# Nanobody replacements at a strand and helix surface of a DRTGG domain

A phenylalanine on a short strand was the only aromatic residue in an otherwise largely polar site, rich in acidic side chains. The site belonged to a DRTGG domain-containing protein from Bacillota, and the binder was a nanobody. All structures and effects on binding described here were inferred by computation, and none was measured.

Target sequence: MKIEEIAGILNAEILTDFSNEDTDIVYGFASDLMSDVLAYANNESLLVTGLNNMQVIRTAEMMDMSTVLFVRGKRPGKDLLDLASENSVTVLATNYTMFKTCGLLVLNGMKGIESNE

Starting nanobody: EVQLVESGGGLVQPGRSLTLSCAASGFTVSDYKMTWYRQAPGKQRELVAFIARRRTGYADSVKGRFTISRDNAKNSIYLQMNSLRPEDTALYYCAAQEFFTLDNLIQKTYWGQGTQVTVSS

A model of the two together, with the target as the first chain:
Amino acid sequence: MKIEEIAGILNAEILTDFSNEDTDIVYGFASDLMSDVLAYANNESLLVTGLNNMQVIRTAEMMDMSTVLFVRGKRPGKDLLDLASENSVTVLATNYTMFKTCGLLVLNGMKGIESNE
Amino acid sequence: EVQLVESGGGLVQPGRSLTLSCAASGFTVSDYKMTWYRQAPGKQRELVAFIARRRTGYADSVKGRFTISRDNAKNSIYLQMNSLRPEDTALYYCAAQEFFTLDNLIQKTYWGQGTQVTVSS
């Protein structure tokens, strides 16, 4: 999925004023626990989280993930968005809850991560 | 020691092109997030383009007109600027930023001195 496609599906706002040229996001990974993201996600994953914390951006950058989506109307503050821009991480926010967000993404073809490594 | 040296700036007419270069020493450009920033007089510094690992990206204001590239053999990055407009007039900076690691949550950033681009008739 492209970023604009994800935003449309989730009625989400794109909160960053730059764009990565990487085209398609294949996987979604939803967690509020960043140690699970480090252990199980990959760089092709959309990070879906309700955790409104700078740690999210650091984790995404370490995993080379291009995009973070905040759920439940958790709009990140300026410091988080500045860090995201400094680290080339695109940020979206939706008012949908975690479960509805994940459901809509899967119904529209986003894949989950299989724990088979 | 780490150094970044920008070049290629100048005075050009609207609609023309320029290529900026940033030569790095003291580190390998592919190990860092490399970014072009610009700052016009009286304005805040803004991101123009980045290359990080294998990802590239652009500010919305330059997308489709500017292209960032990296030459690992020359340890340099470039900014190809096409269809230049008066609002592109600024001092253009090259910056190199460390990636986060599990042991390092503070990113050190290195800056060049900048190269002036002026777009006017």

Numbering runs sequentially along each chain, without an antibody scheme, and residues belong to the nanobody unless marked as the target's. At the start, CDR2 lay along target F18 to E21 and reached target E61 and D64, while CDR3 rested against helical target residues including R58 and M62. Each mutant was made from and compared with the incumbent, the best design up to that point.

## CDR2 and the acidic surface

The mutant carrying R55H and Q107Y was expected to reduce affinity sharply. R55 had formed a salt bridge with target D64, and Q107 a hydrogen bond with target N87. No reliable complex emerged, perhaps because the shorter, mostly neutral histidine could not stand in for arginine, though either replacement could have been responsible.

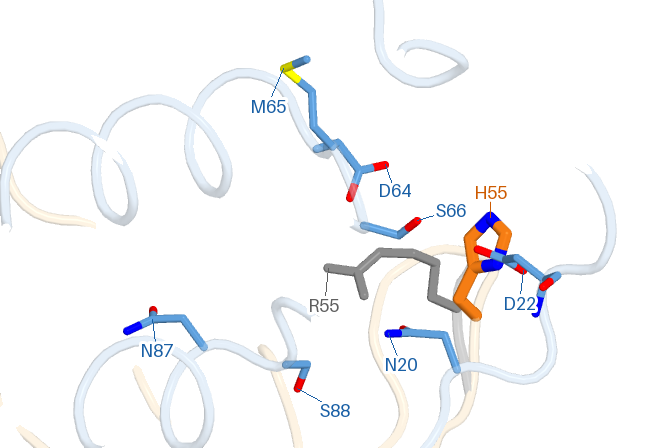
R55H laid onto the earlier pose near target N20, D64 and S66, with the old side chain gray, the new one orange and target residues blue. Each close-up shows one of several predicted models, with close polar atoms joined by dashes; the description keeps to bonds found in a majority of the models.

A52K with Q97K was expected to enhance affinity, and this mutant became the incumbent. Where alanine had made no lasting contact, K52 hydrogen-bonded to the backbone of target N87. K97 settled against target E86, which glutamine had only grazed. Long, positive side chains plausibly suited this acidic surface.

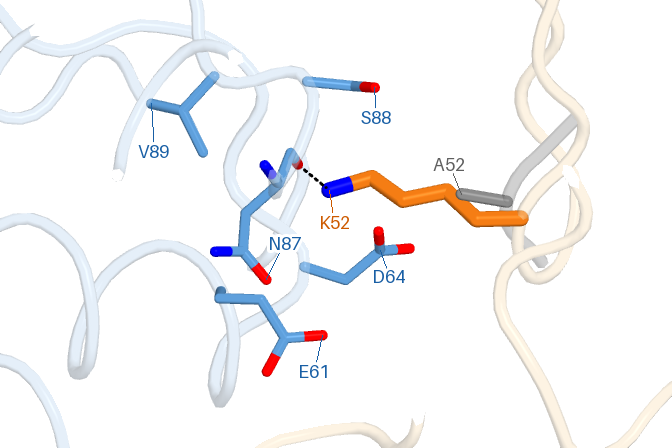
A52K beside target E61, D64 and N87.

Combining K33R and R54A was expected to reduce affinity. R33 kept lysine's contacts with target E86, N87 and S88, but A54 gave up a hydrogen bond to target N43. Backbone bonds to target S19 and E21 also disappeared, suggesting a looser hold on the strand.

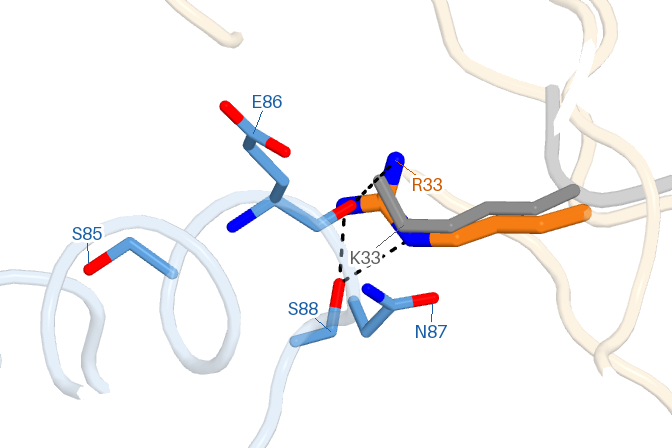
K33R beside target E86, N87 and S88.

For T56H with I106T, the expectation was enhanced affinity, and both replacements were carried forward. H56 retained the backbone bond to target E21 and also lay against that residue, while position 106 stayed out of steady contact. Elsewhere, D60 paired with the backbone of target D17 and K63 formed a salt bridge with target E21, so a longer grip on the strand may have helped.

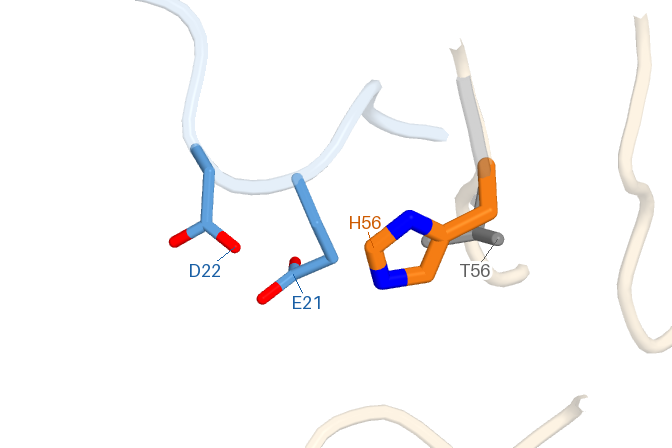
T56H beside target E21 and D22.

R53D and G57H together were expected to reduce affinity greatly, and the mutant could not be placed with confidence. R53 had formed a salt bridge with target E61 and touched target D64, both of which would probably repel aspartate. Histidine also added bulk where G57 had skimmed the strand.

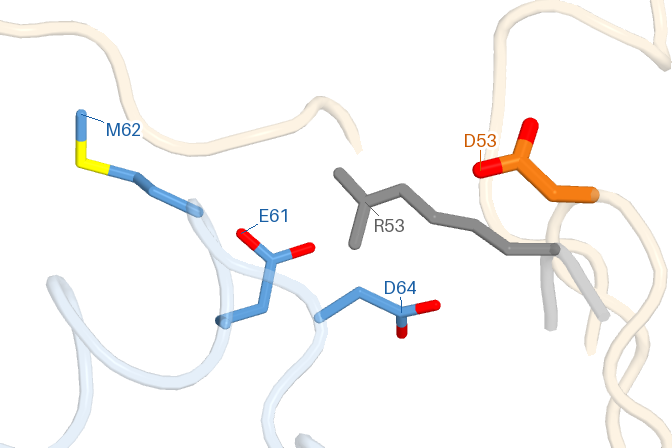
R53D beside target E61, M62 and D64.

The R54N and R55S mutant was expected to reduce affinity. Both arginines had formed salt bridges with target D64. N54 offered it only a neutral hydrogen bond and S55 scarcely reached the target, making lost charge pairing a likely cause.

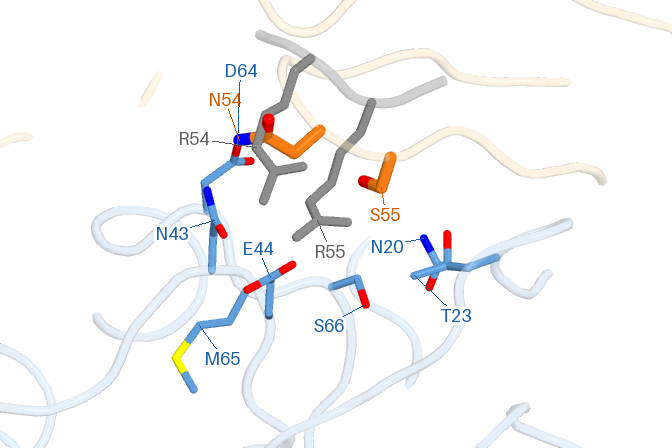
R54N and R55S near target N43, D64 and S66.

## The strand edge and the patch around target N87

Restoring starting residues through H56T and K97Q was expected to reduce affinity substantially. T56 hydrogen-bonded to target E21 but lacked histidine's packing, and Q97 drew back from target E86. The backbone bond between D60 and target D17 was also lost. The cost could not be divided between the reversions.

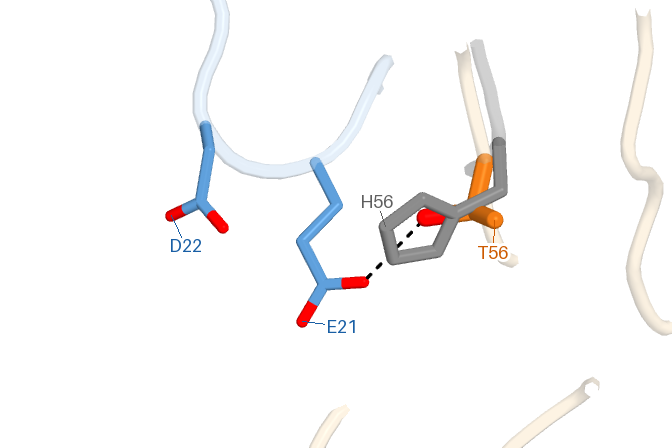
H56T beside target E21 and D22.

Reduced affinity was expected from K33H with H56S. H33 kept a hydrogen bond to target S88 but lost the one to the backbone of target E86, and S56 traded packing on target E21 for a hydrogen bond. The salt bridges from R53 to target E61 and from K63 to target E21 also broke, which may have contributed.

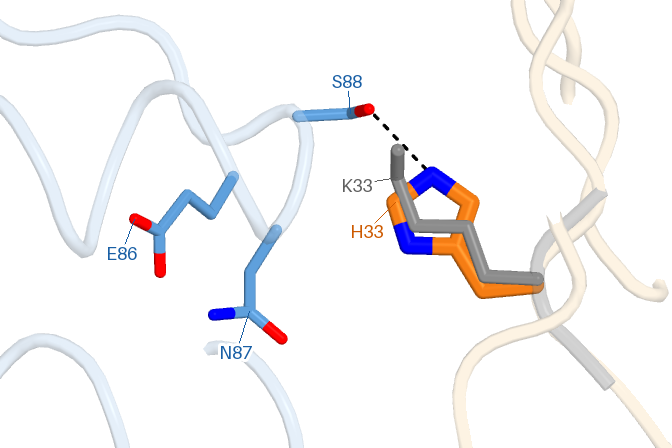
K33H beside target E86, N87 and S88.

Pairing H56T with L105P was expected to reduce affinity markedly, although the P105 backbone and Q107 gained hydrogen bonds to target R58. Threonine again lacked the packing against target E21, and R53 lost its salt bridge. Proline may also have constrained CDR3 unfavorably.

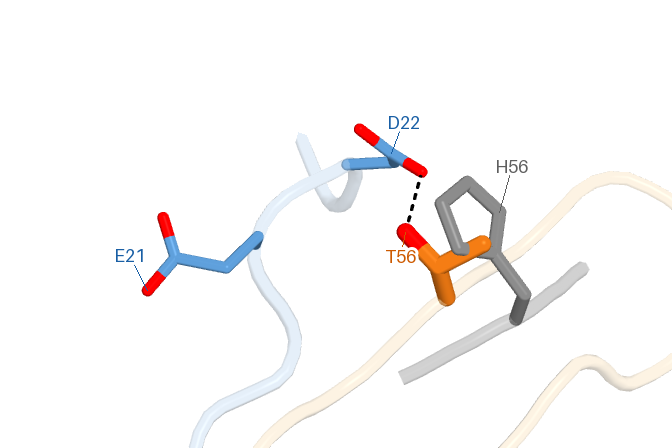
H56T with target E21 and D22.

## The hydrophobic contacts and their charged neighbors

F50Y with F100H was expected to reduce affinity severely and yielded no dependable binding arrangement. F50 had rested on target F18, N20 and S88, and F100 among target R58, E61, M62 and L83. Both replacements made a nonpolar ring more polar, which probably suited these packed positions poorly.

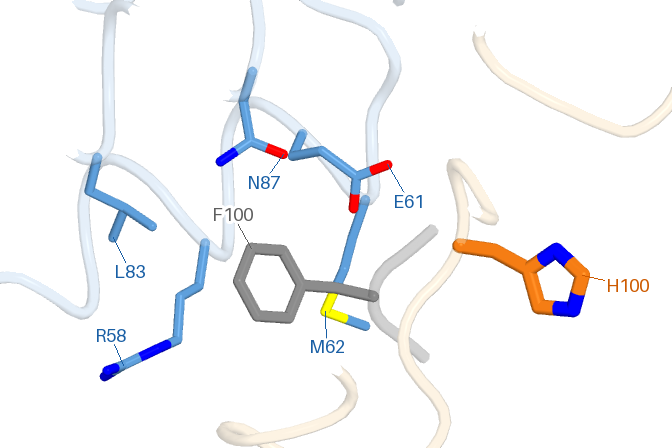
F100H among target R58, E61, M62 and L83.

A large reduction in affinity was expected for K52T with R53Y. T52 bonded to target D64 in place of the backbone of target N87, and Y53 held none of arginine's contacts. K33 picked up a salt bridge with target E61, apparently too little to offset the removal of positive charge.

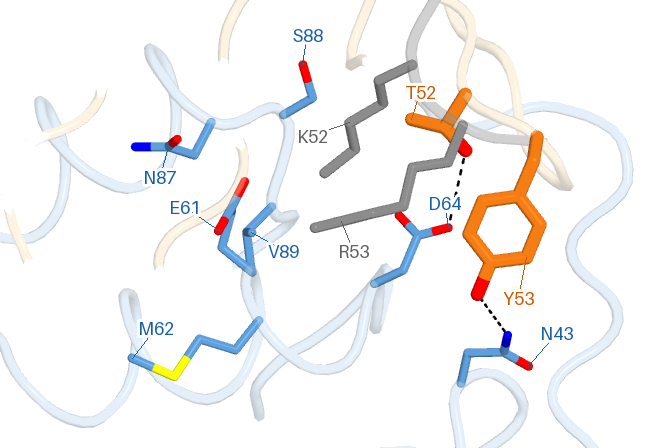
K52T and R53Y near target E61, D64 and N87.

The K33R and G57L mutant was expected to reduce affinity strongly. R33 preserved lysine's hydrogen bonds but not its packing against target N87 and S88. L57 reached target F18, yet K52 and R55 lost bonds to the backbone of target N87 and D64, respectively. The added bulk may have displaced CDR2.

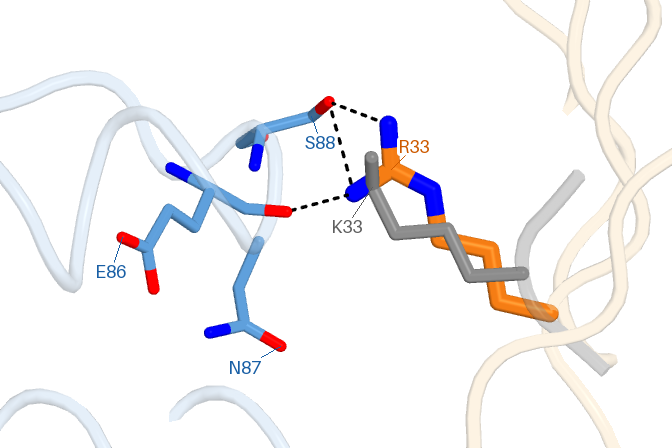
K33R with target E86, N87 and S88.

Introducing K33E and L105D was expected to reduce affinity by a wide margin. E33 lost the bond to the backbone of target E86, consistent with a carboxylate being unable to donate to a carbonyl. D105, like leucine, only brushed target R58. Extra negative charge was probably unwelcome at this site.

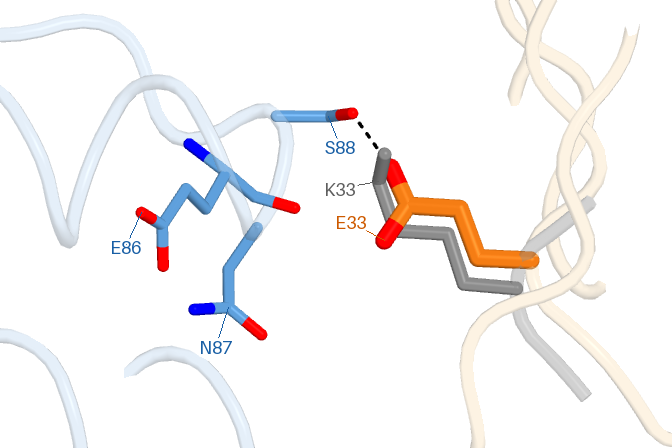
K33E beside target E86, N87 and S88.

F50Y combined with R53F was expected to reduce affinity steeply. No trustworthy complex was available to show new contacts. Phenylalanine could not have reproduced the salt bridge from R53 to target E61, and the tyrosine hydroxyl may have fitted badly near target F18.

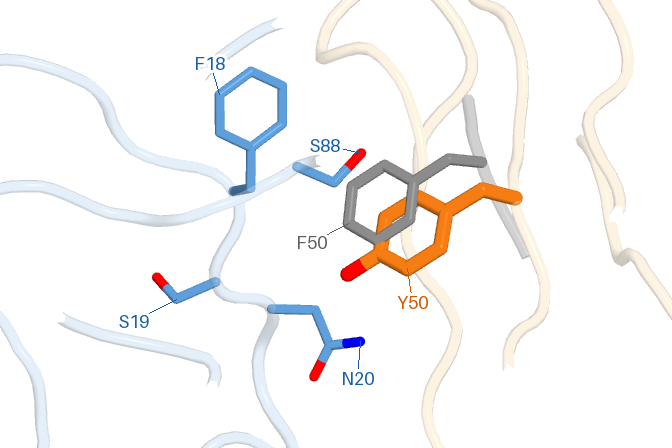
F50Y beside target F18, N20 and S88.

With R53K and A59M, affinity was expected to be reduced. K53 kept the charge but no longer held target E61 or D64, suggesting that arginine's reach and broad hydrogen-bonding group mattered. M59 remained as peripheral to target D17 and F18 as alanine had been.

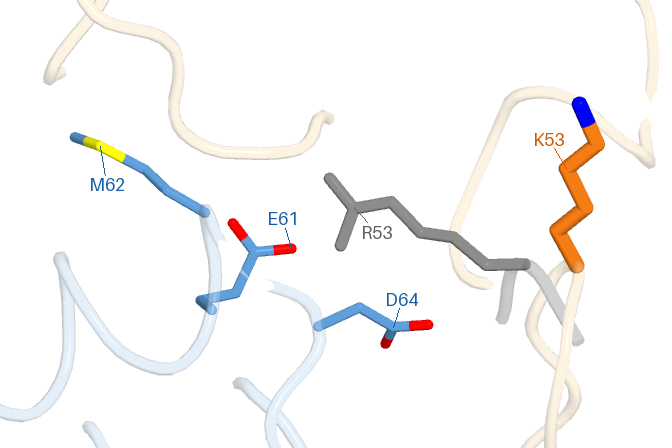
R53K beside target E61, M62 and D64.

Y58F with F100G was expected to reduce affinity heavily, and its placement on the target was uncertain. Phenylalanine could in principle have kept the backbone bond from position 58 to target S19. Removing the ring that lay against target M62 and L83 therefore seemed the likelier cause, though it was not tested alone.

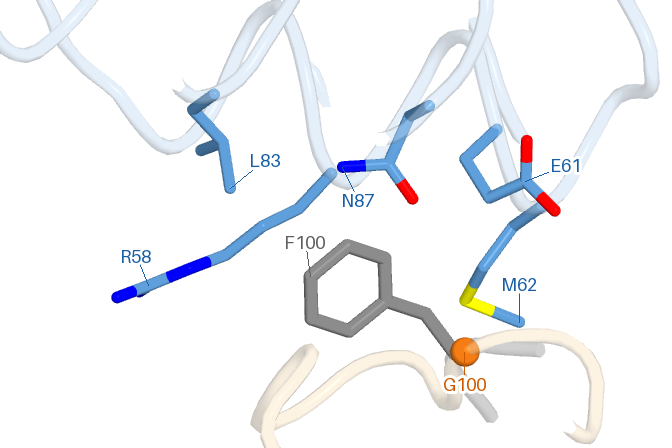
F100G among target R58, E61, M62 and L83.

## Around target F18

The F50S and T101F replacements were expected to reduce affinity drastically, leaving no well-defined complex. Serine was probably too small and polar to cover target F18 as F50 had. F101 also introduced a large ring where threonine had only skirted target M62.

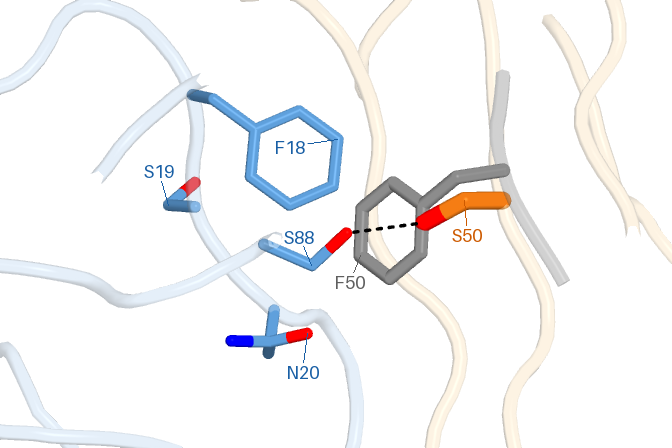
F50S beside target F18, N20 and S88.

Y58S together with A59P was expected to reduce affinity. Y58 had paired with the backbone of target S19 and leaned on target E21, whereas neither new residue kept a stable contact. Losing the ring or stiffening the neighboring backbone may have disturbed the strand pairing.

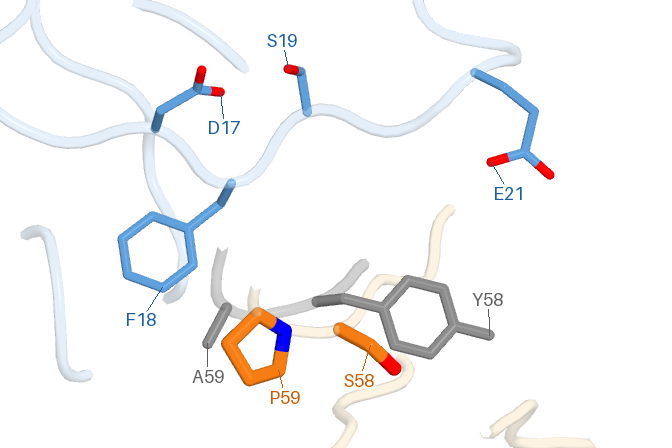
Y58S and A59P along target D17, F18, S19 and E21.

F50L with F99Y was expected to enhance affinity, making this mutant the incumbent. L50 stayed against target F18 and S88 and touched target N87 in place of target N20, while Y99 kept the packing on target E61. K33 moved to a salt bridge with target E61, and Y37 gained a hydrogen bond to target E86. Leucine may have allowed this rearrangement while remaining hydrophobic, but neither replacement was isolated.

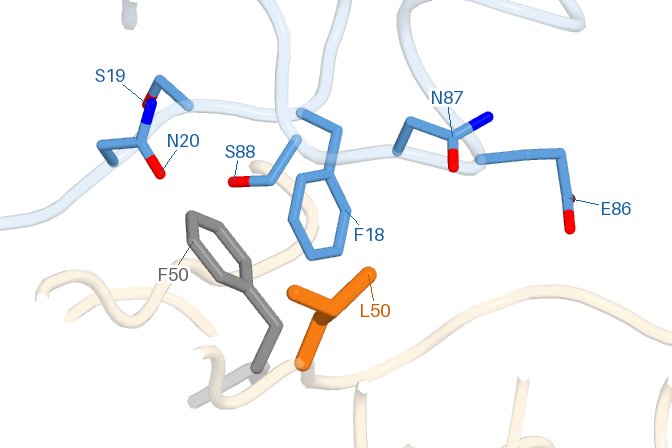
F50L beside target F18, N87 and S88.

## The whole interface

The best design overall carried F50L, A52K, T56H, Q97K, F99Y and I106T, which together were expected to enhance affinity greatly over the start.

Final nanobody: EVQLVESGGGLVQPGRSLTLSCAASGFTVSDYKMTWYRQAPGKQRELVALIKRRRHGYADSVKGRFTISRDNAKNSIYLQMNSLRPEDTALYYCAAKEYFTLDNLTQKTYWGQGTQVTVSS

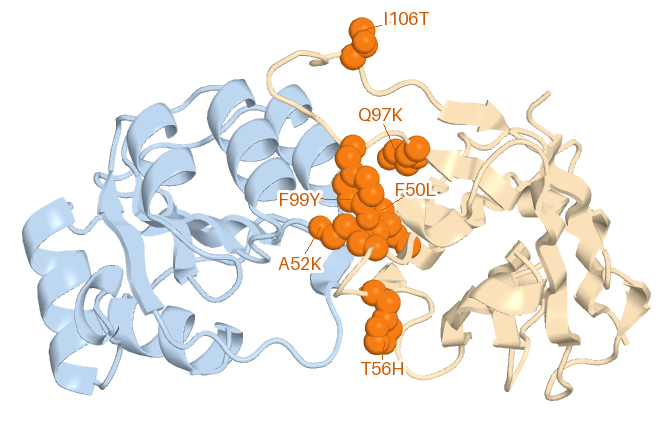
The final complex, with the target pale blue, the nanobody pale orange and side chains that differ from the start as orange spheres.

Because replacements came in pairs, preferences at single positions remained inferences. The predictions favored long, positive side chains facing the acidic surface: K33 at target E61, K97 at target E86, R54 and R55 at target D64, and K52 at the backbone of target N87. They also favored keeping R53, since every mutant that replaced it fared worse, although it had no steady contact in the final complex.

Along the strand, the predictions favored backbone pairing through H56, Y58 and D60, with the rings at 56 and 58 lying against target E21. Hydrophobic packing was best served by leucine at 50 against target F18 and phenylalanine at 100 against target M62 and L83, with an aromatic ring at 99 beside target E61. The changes to avoid, by these predictions, were acidic residues at 33 or 53, shortened basic side chains in CDR2, polar or tiny residues at 50 or 100, and possibly bulk at 57 or proline at 59 or 105.